Researcher: A lone histidine sits among the mostly helical residues of this site on ribosomal RNA small subunit methyltransferase E, from Fusobacteriota. The target sequence is: MISVIISEKNIFENKIVVDDKADINHLKNVFRVKVNEKIRAVDGKKEYFCRVEELDKKSITLIIDEVFEDRFSTKIKIDAAIGILKNDKMDLTIQKLTEIGINKLIPLNTKRGVAKVSEKKEKWDLIVKEALKQCQAVRPLIISDVLKIENLKLEEYDLVIVPYECEEEYTLKNLLIKRKDMIEKILYIIGPEGGFDESEIEYLKNNGANIVTLGKRILRAETASIVVGGVLINEFQ

The starting design, a 79-residue minibinder, is: RDYREVLNDALDAKDNRDLFAFFLADRAFDFLDDREDDFDEDTYEQLKAQIGDYGEDLDDDEREAAVEFIEELIELLDQ

Here is the predicted structure of the unmutated complex.
Amino acid sequence: MISVIISEKNIFENKIVVDDKADINHLKNVFRVKVNEKIRAVDGKKEYFCRVEELDKKSITLIIDEVFEDRFSTKIKIDAAIGILKNDKMDLTIQKLTEIGINKLIPLNTKRGVAKVSEKKEKWDLIVKEALKQCQAVRPLIISDVLKIENLKLEEYDLVIVPYECEEEYTLKNLLIKRKDMIEKILYIIGPEGGFDESEIEYLKNNGANIVTLGKRILRAETASIVVGGVLINEFQ
Amino acid sequence: RDYREVLNDALDAKDNRDLFAFFLADRAFDFLDDREDDFDEDTYEQLKAQIGDYGEDLDDDEREAAVEFIEELIELLDQ
Repeated sequence: MISVIISEKNIFENKIVVDDKADINHLKNVFRVKVNEKIRAVDGKKEYFCRVEELDKKSITLIIDEVFEDRFSTKIKIDAAIGILKNDKMDLTIQKLTEIGINKLIPLNTKRGVAKVSEKKEKWDLIVKEALKQCQAVRPLIISDVLKIENLKLEEYDLVIVPYECEEEYTLKNLLIKRKDMIEKILYIIGPEGGFDESEIEYLKNNGANIVTLGKRILRAETASIVVGGVLINEFQ
Repeated sequence: RDYREVLNDALDAKDNRDLFAFFLADRAFDFLDDREDDFDEDTYEQLKAQIGDYGEDLDDDEREAAVEFIEELIELLDQ
């Protein structure tokens, strides 16, 4: 179903006014929507099933037919802190984390990072929006500002998980079996292509992170990012 | 905005069909909207319709044509 992402400011009683230029271009020129065509809208909290009332040059007016709460809402939040990956691999990771329902992505500058990105890229938010519409979800992945490992607020999480290639015995499975009760916020931390520097692992370990192995195979960073996210989603949501 | 740089966003995503079509169309629309006053209304709407044809899932020949169209548009309008 054709979807649009809107904010609460665009909702007026039983109508939605779409005024974002990019959304208008895609609705009018890619999907070529007509009056009375059905459109799904989401505001990050609710789903609105609508029909097109009016097509203007700078706005599209929708009539709301039905409203539903976010059927994907959960109390347990899973955040990913990921060493910034090269171009298409970072794009893929963002797309897939949005699809599986990760709460927040924290892009990391790490010691072994090759990609030199000091600020969040504009295209990353565009990828989130497109992925959200494609997977028919309600709440978008939040992408934070770029951080260094030492600026992570690890104390805010009930469980902090760090897959590390030099760890050979303590598996993610073992950690999840032994985990404490009453977990509401989870962070997992994936290094860039070059992995973590030993000083970074020592810092994370000293601050309560659980260092684990994902098995004997060496996973690419984008693979580990998606797989660990998927395992945690399946375990806790 | 440097539209040669933003075309690379699409080219970087060429093996991801969803992102390729989205970036190509989104960037071309954005480029065209910044220059709306440079065109008469009929030409502007025709160019938007052409861009819209590339915003869907494309086969390999259509993707190559879409890339060439966007490159020509950016190059021509940078003059």

Modeller: All structures and effects here come from prediction, with no binding measured. The binder's second helix lies against target H26, L126 and I127, while its third reaches target N25 and R32. Each step is compared with the baseline, the best design so far.

Researcher: Should F22N with E56F bind worse than the baseline?

Modeller: Yes, far worse, by prediction. Binder F22, in helix 2, rests against target H26, L126 and E130, while loop residue E56 only grazes target V30. The variant has no reliable placement. Losing the ring is a plausible cause, but the two replacements cannot be separated.

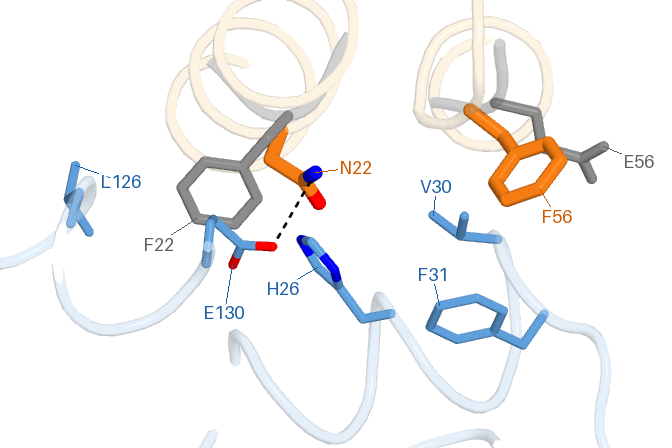
F22N and E56F near target H26, V30, F31, L126 and E130, with old side chains gray, new ones orange and target residues blue. Here and below, any dashes link polar atoms that lie close in one sampled model; the description keeps to bonds found in a majority of the models.

Researcher: Is N16D with R27Y neutral for binding?

Modeller: No, it is predicted to be beneficial, and becomes the baseline. Loop position 16 keeps its hydrogen bond to target Q95. In helix 2, R27 only brushes target K123 and L126, whereas tyrosine settles against L126, a natural partner for a ring. Binder L19 shifts from target Q95 to E130, and binder D18 gains a hydrogen bond to Q134 but comes close to the like-charged E130. Neither replacement can take sole credit.

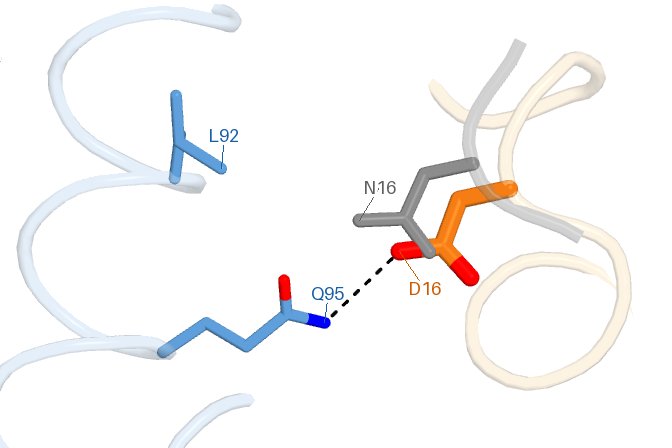
N16D beside target L92 and Q95.

Researcher: Is the effect of G52T on affinity positive, negative or null?

Modeller: Strongly negative, in the model. This helix 3 glycine lightly touches target N29, V30 and R32. Threonine presses on N29, and binder D26, F29 and D33 lose contacts with target L126, V30 and N25, respectively. The added bulk probably pushes the surfaces apart.

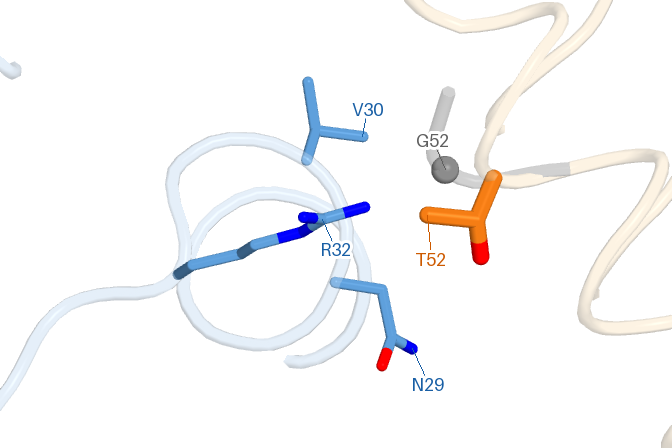
G52T with target N29, V30 and R32.

Researcher: Does R1K bind less or more avidly than the baseline?

Modeller: Less avidly, by prediction. The binder's N-terminal arginine forms a salt bridge with target E122, which lysine hardly reaches. Binder D18 also loses its hydrogen bond to Q134. Lysine keeps the charge, so arginine's broader hydrogen-bonding group may matter.

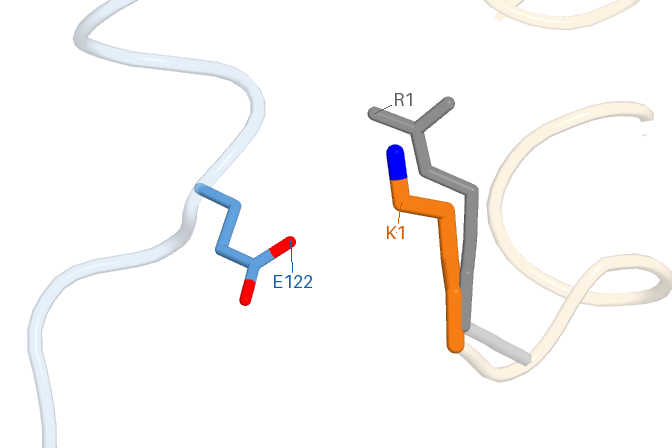
R1K beside target E122.

Researcher: What is the binding consequence of Y27R with E36D?

Modeller: Decline, and the predicted drop is large. Binder position 27 gives up its contact with target L126 for a salt bridge to E122. Position 36, in helix 2, has no lasting contact as either acid. The bridge may be poor compensation for the ring, though E36D could contribute.

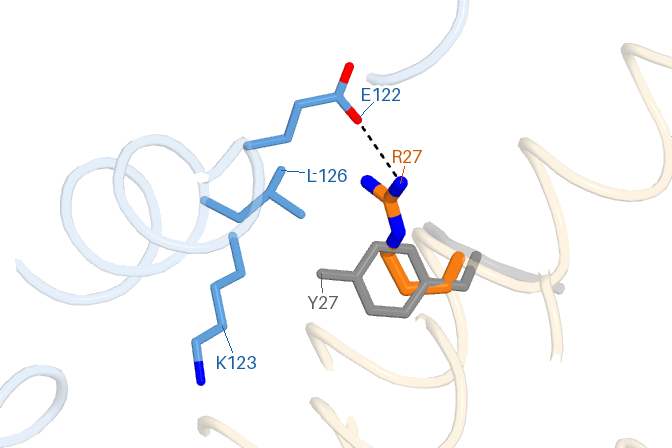
Y27R with target E122, K123 and L126.

Researcher: Is binding impaired by F23D with D26I?

Modeller: Yes, severely, in the prediction. In helix 2, F23 covers target K123, L126 and I127, and D26 leans on L126. No dependable bound arrangement emerges for the variant. A charge facing leucine and isoleucine is probably costly, but D26I may share the blame.

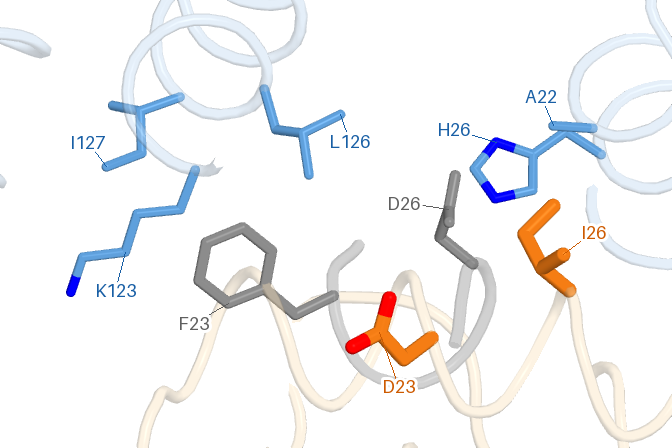
F23D and D26I with target A22, H26, K123, L126 and I127.

Researcher: Should F22V with E36L bind worse than the baseline?

Modeller: Yes, it is expected to bind much worse. Binder F22 spans target H26, L126, K129 and E130, while E36 has no stable partner. The model cannot place this variant with confidence. Valine is nonpolar but may be too short to fill the ring's space, although its effect is not isolated.

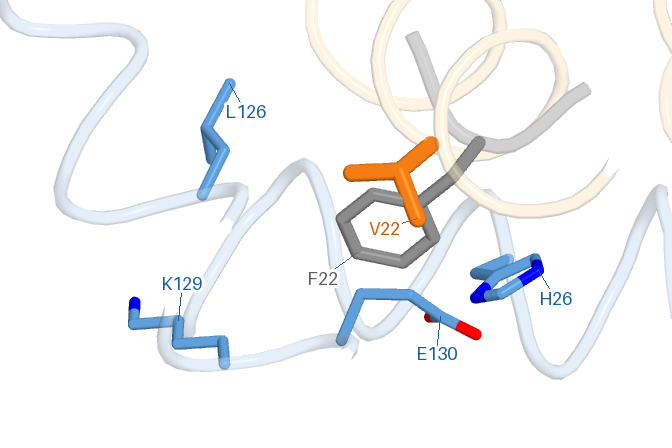
F22V with target H26, L126, K129 and E130.

Researcher: Is K48M with D53N a neutral change?

Modeller: No, it is predicted to be highly detrimental. In helix 3, K48 hydrogen-bonds to target N25 and lies against N29, while D53 forms a salt bridge with R32. Methionine cannot donate that hydrogen bond, and asparagine lacks the charge. Either loss might explain why the variant's position becomes uncertain.

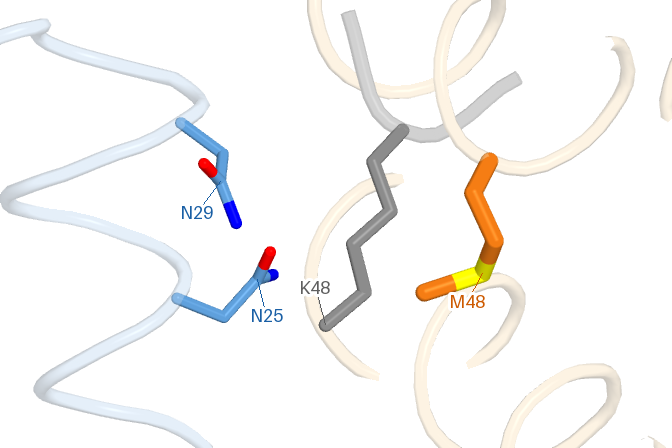
K48M with target N25 and N29.

Researcher: Is the effect of D26G with G52A positive, negative or null?

Modeller: The computed effect is sharply negative. Binder D26 touches target L126, G52 skims N29, V30 and R32, and the variant finds no convincing fit. Glycine removes a side chain and can loosen helix 2, while alanine may crowd position 52, as threonine seems to. Their shares are unknown.

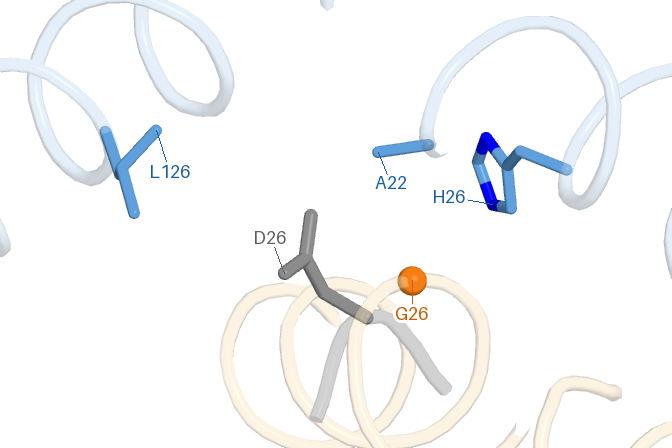
D26G with target A22, H26 and L126.

Researcher: Does A49V bind less or more avidly?

Modeller: About equally, by prediction, so the baseline keeps alanine. This helix 3 residue hydrogen-bonds to target R32 through its backbone, which valine does too. That probably explains the tolerance.

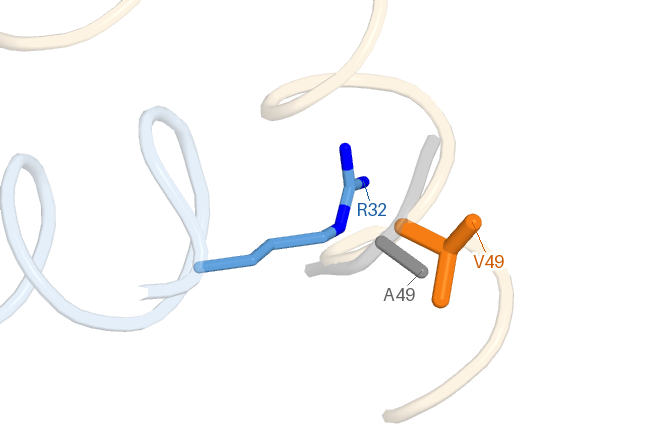
A49V beside target R32.

Researcher: How would you sum up D18S for binding?

Modeller: A predicted improvement, and it joins the baseline. Binder D18, in helix 2, touches and hydrogen-bonds to target Q134 but sits near the negative E130. Serine gives up Q134 and hydrogen-bonds to E130 instead. Turning repulsion into attraction likely outweighs the lost contact.

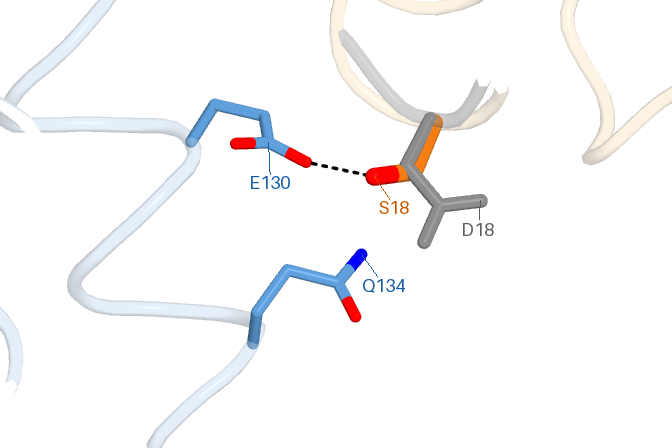
D18S with target E130 and Q134.

Researcher: Is binding impaired by D15K?

Modeller: Yes, the model has it impaired. This binder loop position makes no persistent target contact with either side chain, so the contacts do not explain the decline.

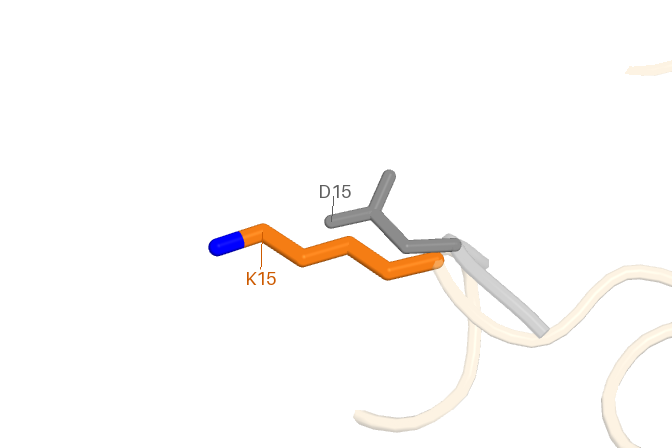
D15K, with no target residue close enough to be drawn.

Researcher: Should R1K bind worse now that the baseline carries S18?

Modeller: Yes, far worse, by prediction. Here the terminal lysine keeps the salt bridge to target E122, so a broken bridge cannot explain both results. Arginine is preferred in both backgrounds, for reasons the contacts leave open.

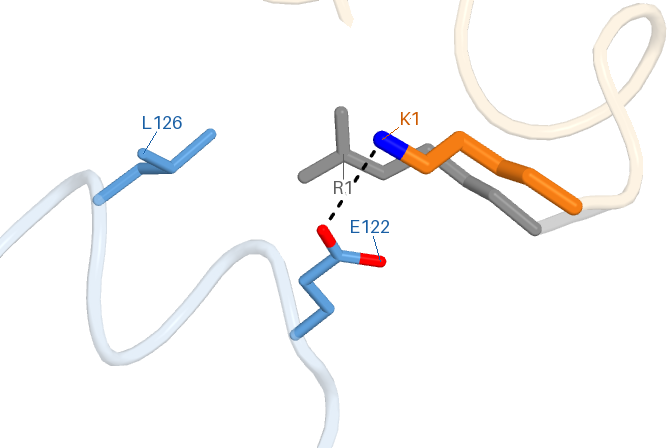
R1K with target E122 and L126.

Researcher: Is V6L with F22Y neutral?

Modeller: No, it is predicted to be detrimental. In helix 1, V6 has no regular target contact, whereas leucine reaches target E122. Tyrosine at binder position 22 keeps H26, L126 and E130, loses K129 and hydrogen-bonds to K133. The new contacts bring no net gain, and either replacement could be responsible.

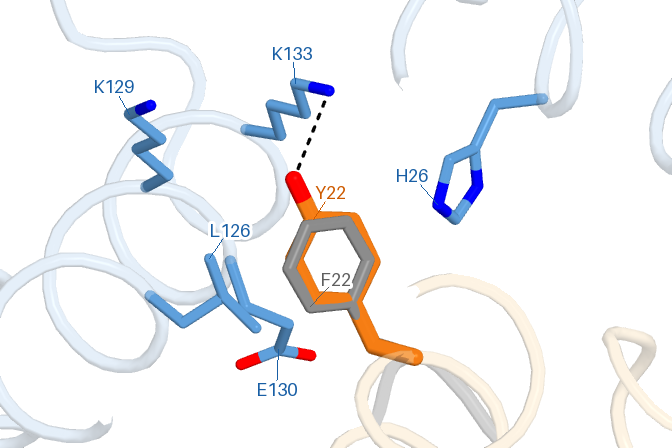
F22Y with target H26, L126, K129, E130 and K133.

Researcher: Is the effect of F22H positive, negative or null?

Modeller: Markedly negative, as computed. Histidine still meets target H26, L126 and E130 but loses K129, while binder A25 comes against H26. This replacement stands alone, and suggests that a smaller, more polar ring fills the space poorly. That fits the other variants at position 22, all of which are more polar or smaller than phenylalanine.

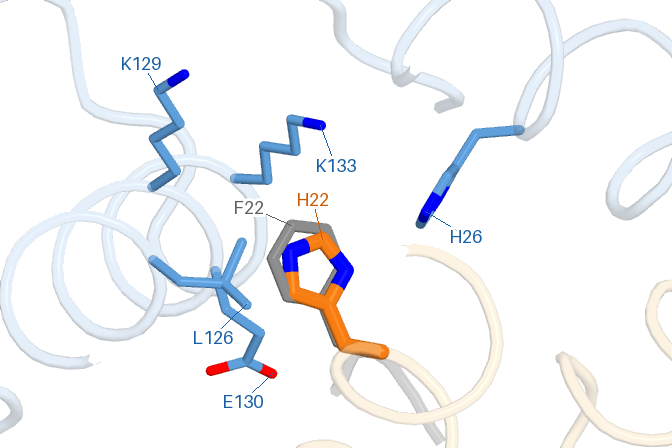
F22H with target H26, L126, K129, E130 and K133.

Researcher: Does D26T with D33E bind less or more avidly?

Modeller: More avidly, by prediction, and both are carried forward. Both sit in helix 2. Threonine keeps aspartate's contact with target L126 and adds a hydrogen bond to H26, which the isoleucine and glycine tried there cannot offer through a side chain. The longer E33 keeps the hydrogen bond to target N25 and adds a salt bridge with K21. Either or both may account for the gain.

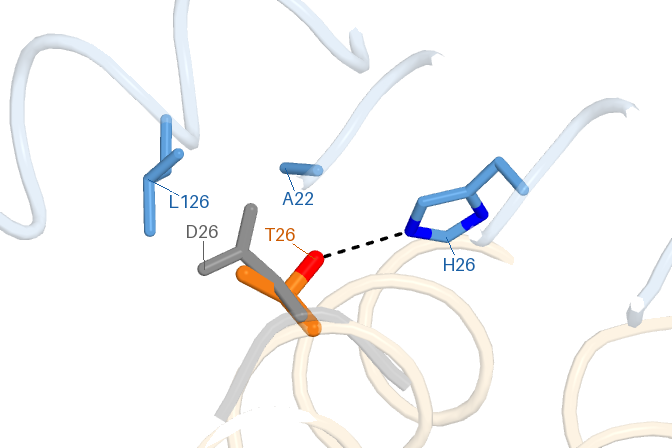
D26T with target A22, H26 and L126.

Researcher: Which design is best overall?

Modeller: The one carrying N16D, D18S, D26T, R27Y and D33E. It is predicted to bind far better than the start, with a confidently modelled interface. Its sequence is: RDYREVLNDALDAKDDRSLFAFFLATYAFDFLEDREDDFDEDTYEQLKAQIGDYGEDLDDDEREAAVEFIEELIELLDQ

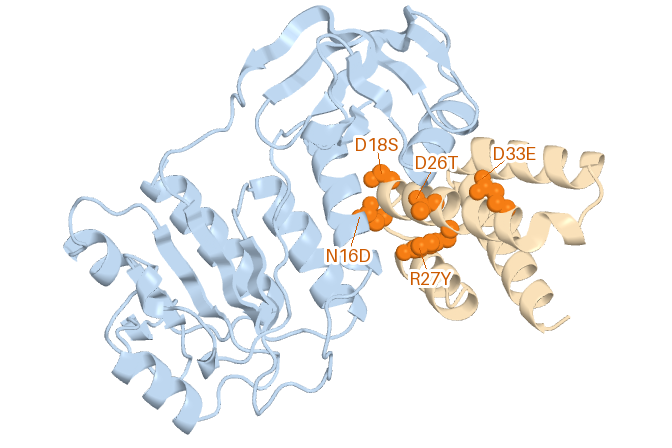
The final complex, with the target pale blue, the binder pale orange and side chains that differ from the start as orange spheres.

Researcher: What does this target want from a binder?

Modeller: The predictions favor a nonpolar core on helix 2. Binder L19, F22, F23 and Y27 together cover target L126 and I127, with phenylalanine preferred at 22, and F29 lies against target N25, N29 and V30.

Around that core they favor matched polar groups: an uncharged hydroxyl at binder position 18 for target E130, and arginine at 1 near E122. The best design also pairs T26 with target H26, E33 with K21 and N25, D53 with R32, and K48 with N29, though these choices are only tested in pairs. Binder position 49 accepts alanine or valine.

The predictions argue against an acid facing target E130, smaller or more polar residues in place of the core rings, added bulk at binder G52, and lysine at binder positions 1 or 15.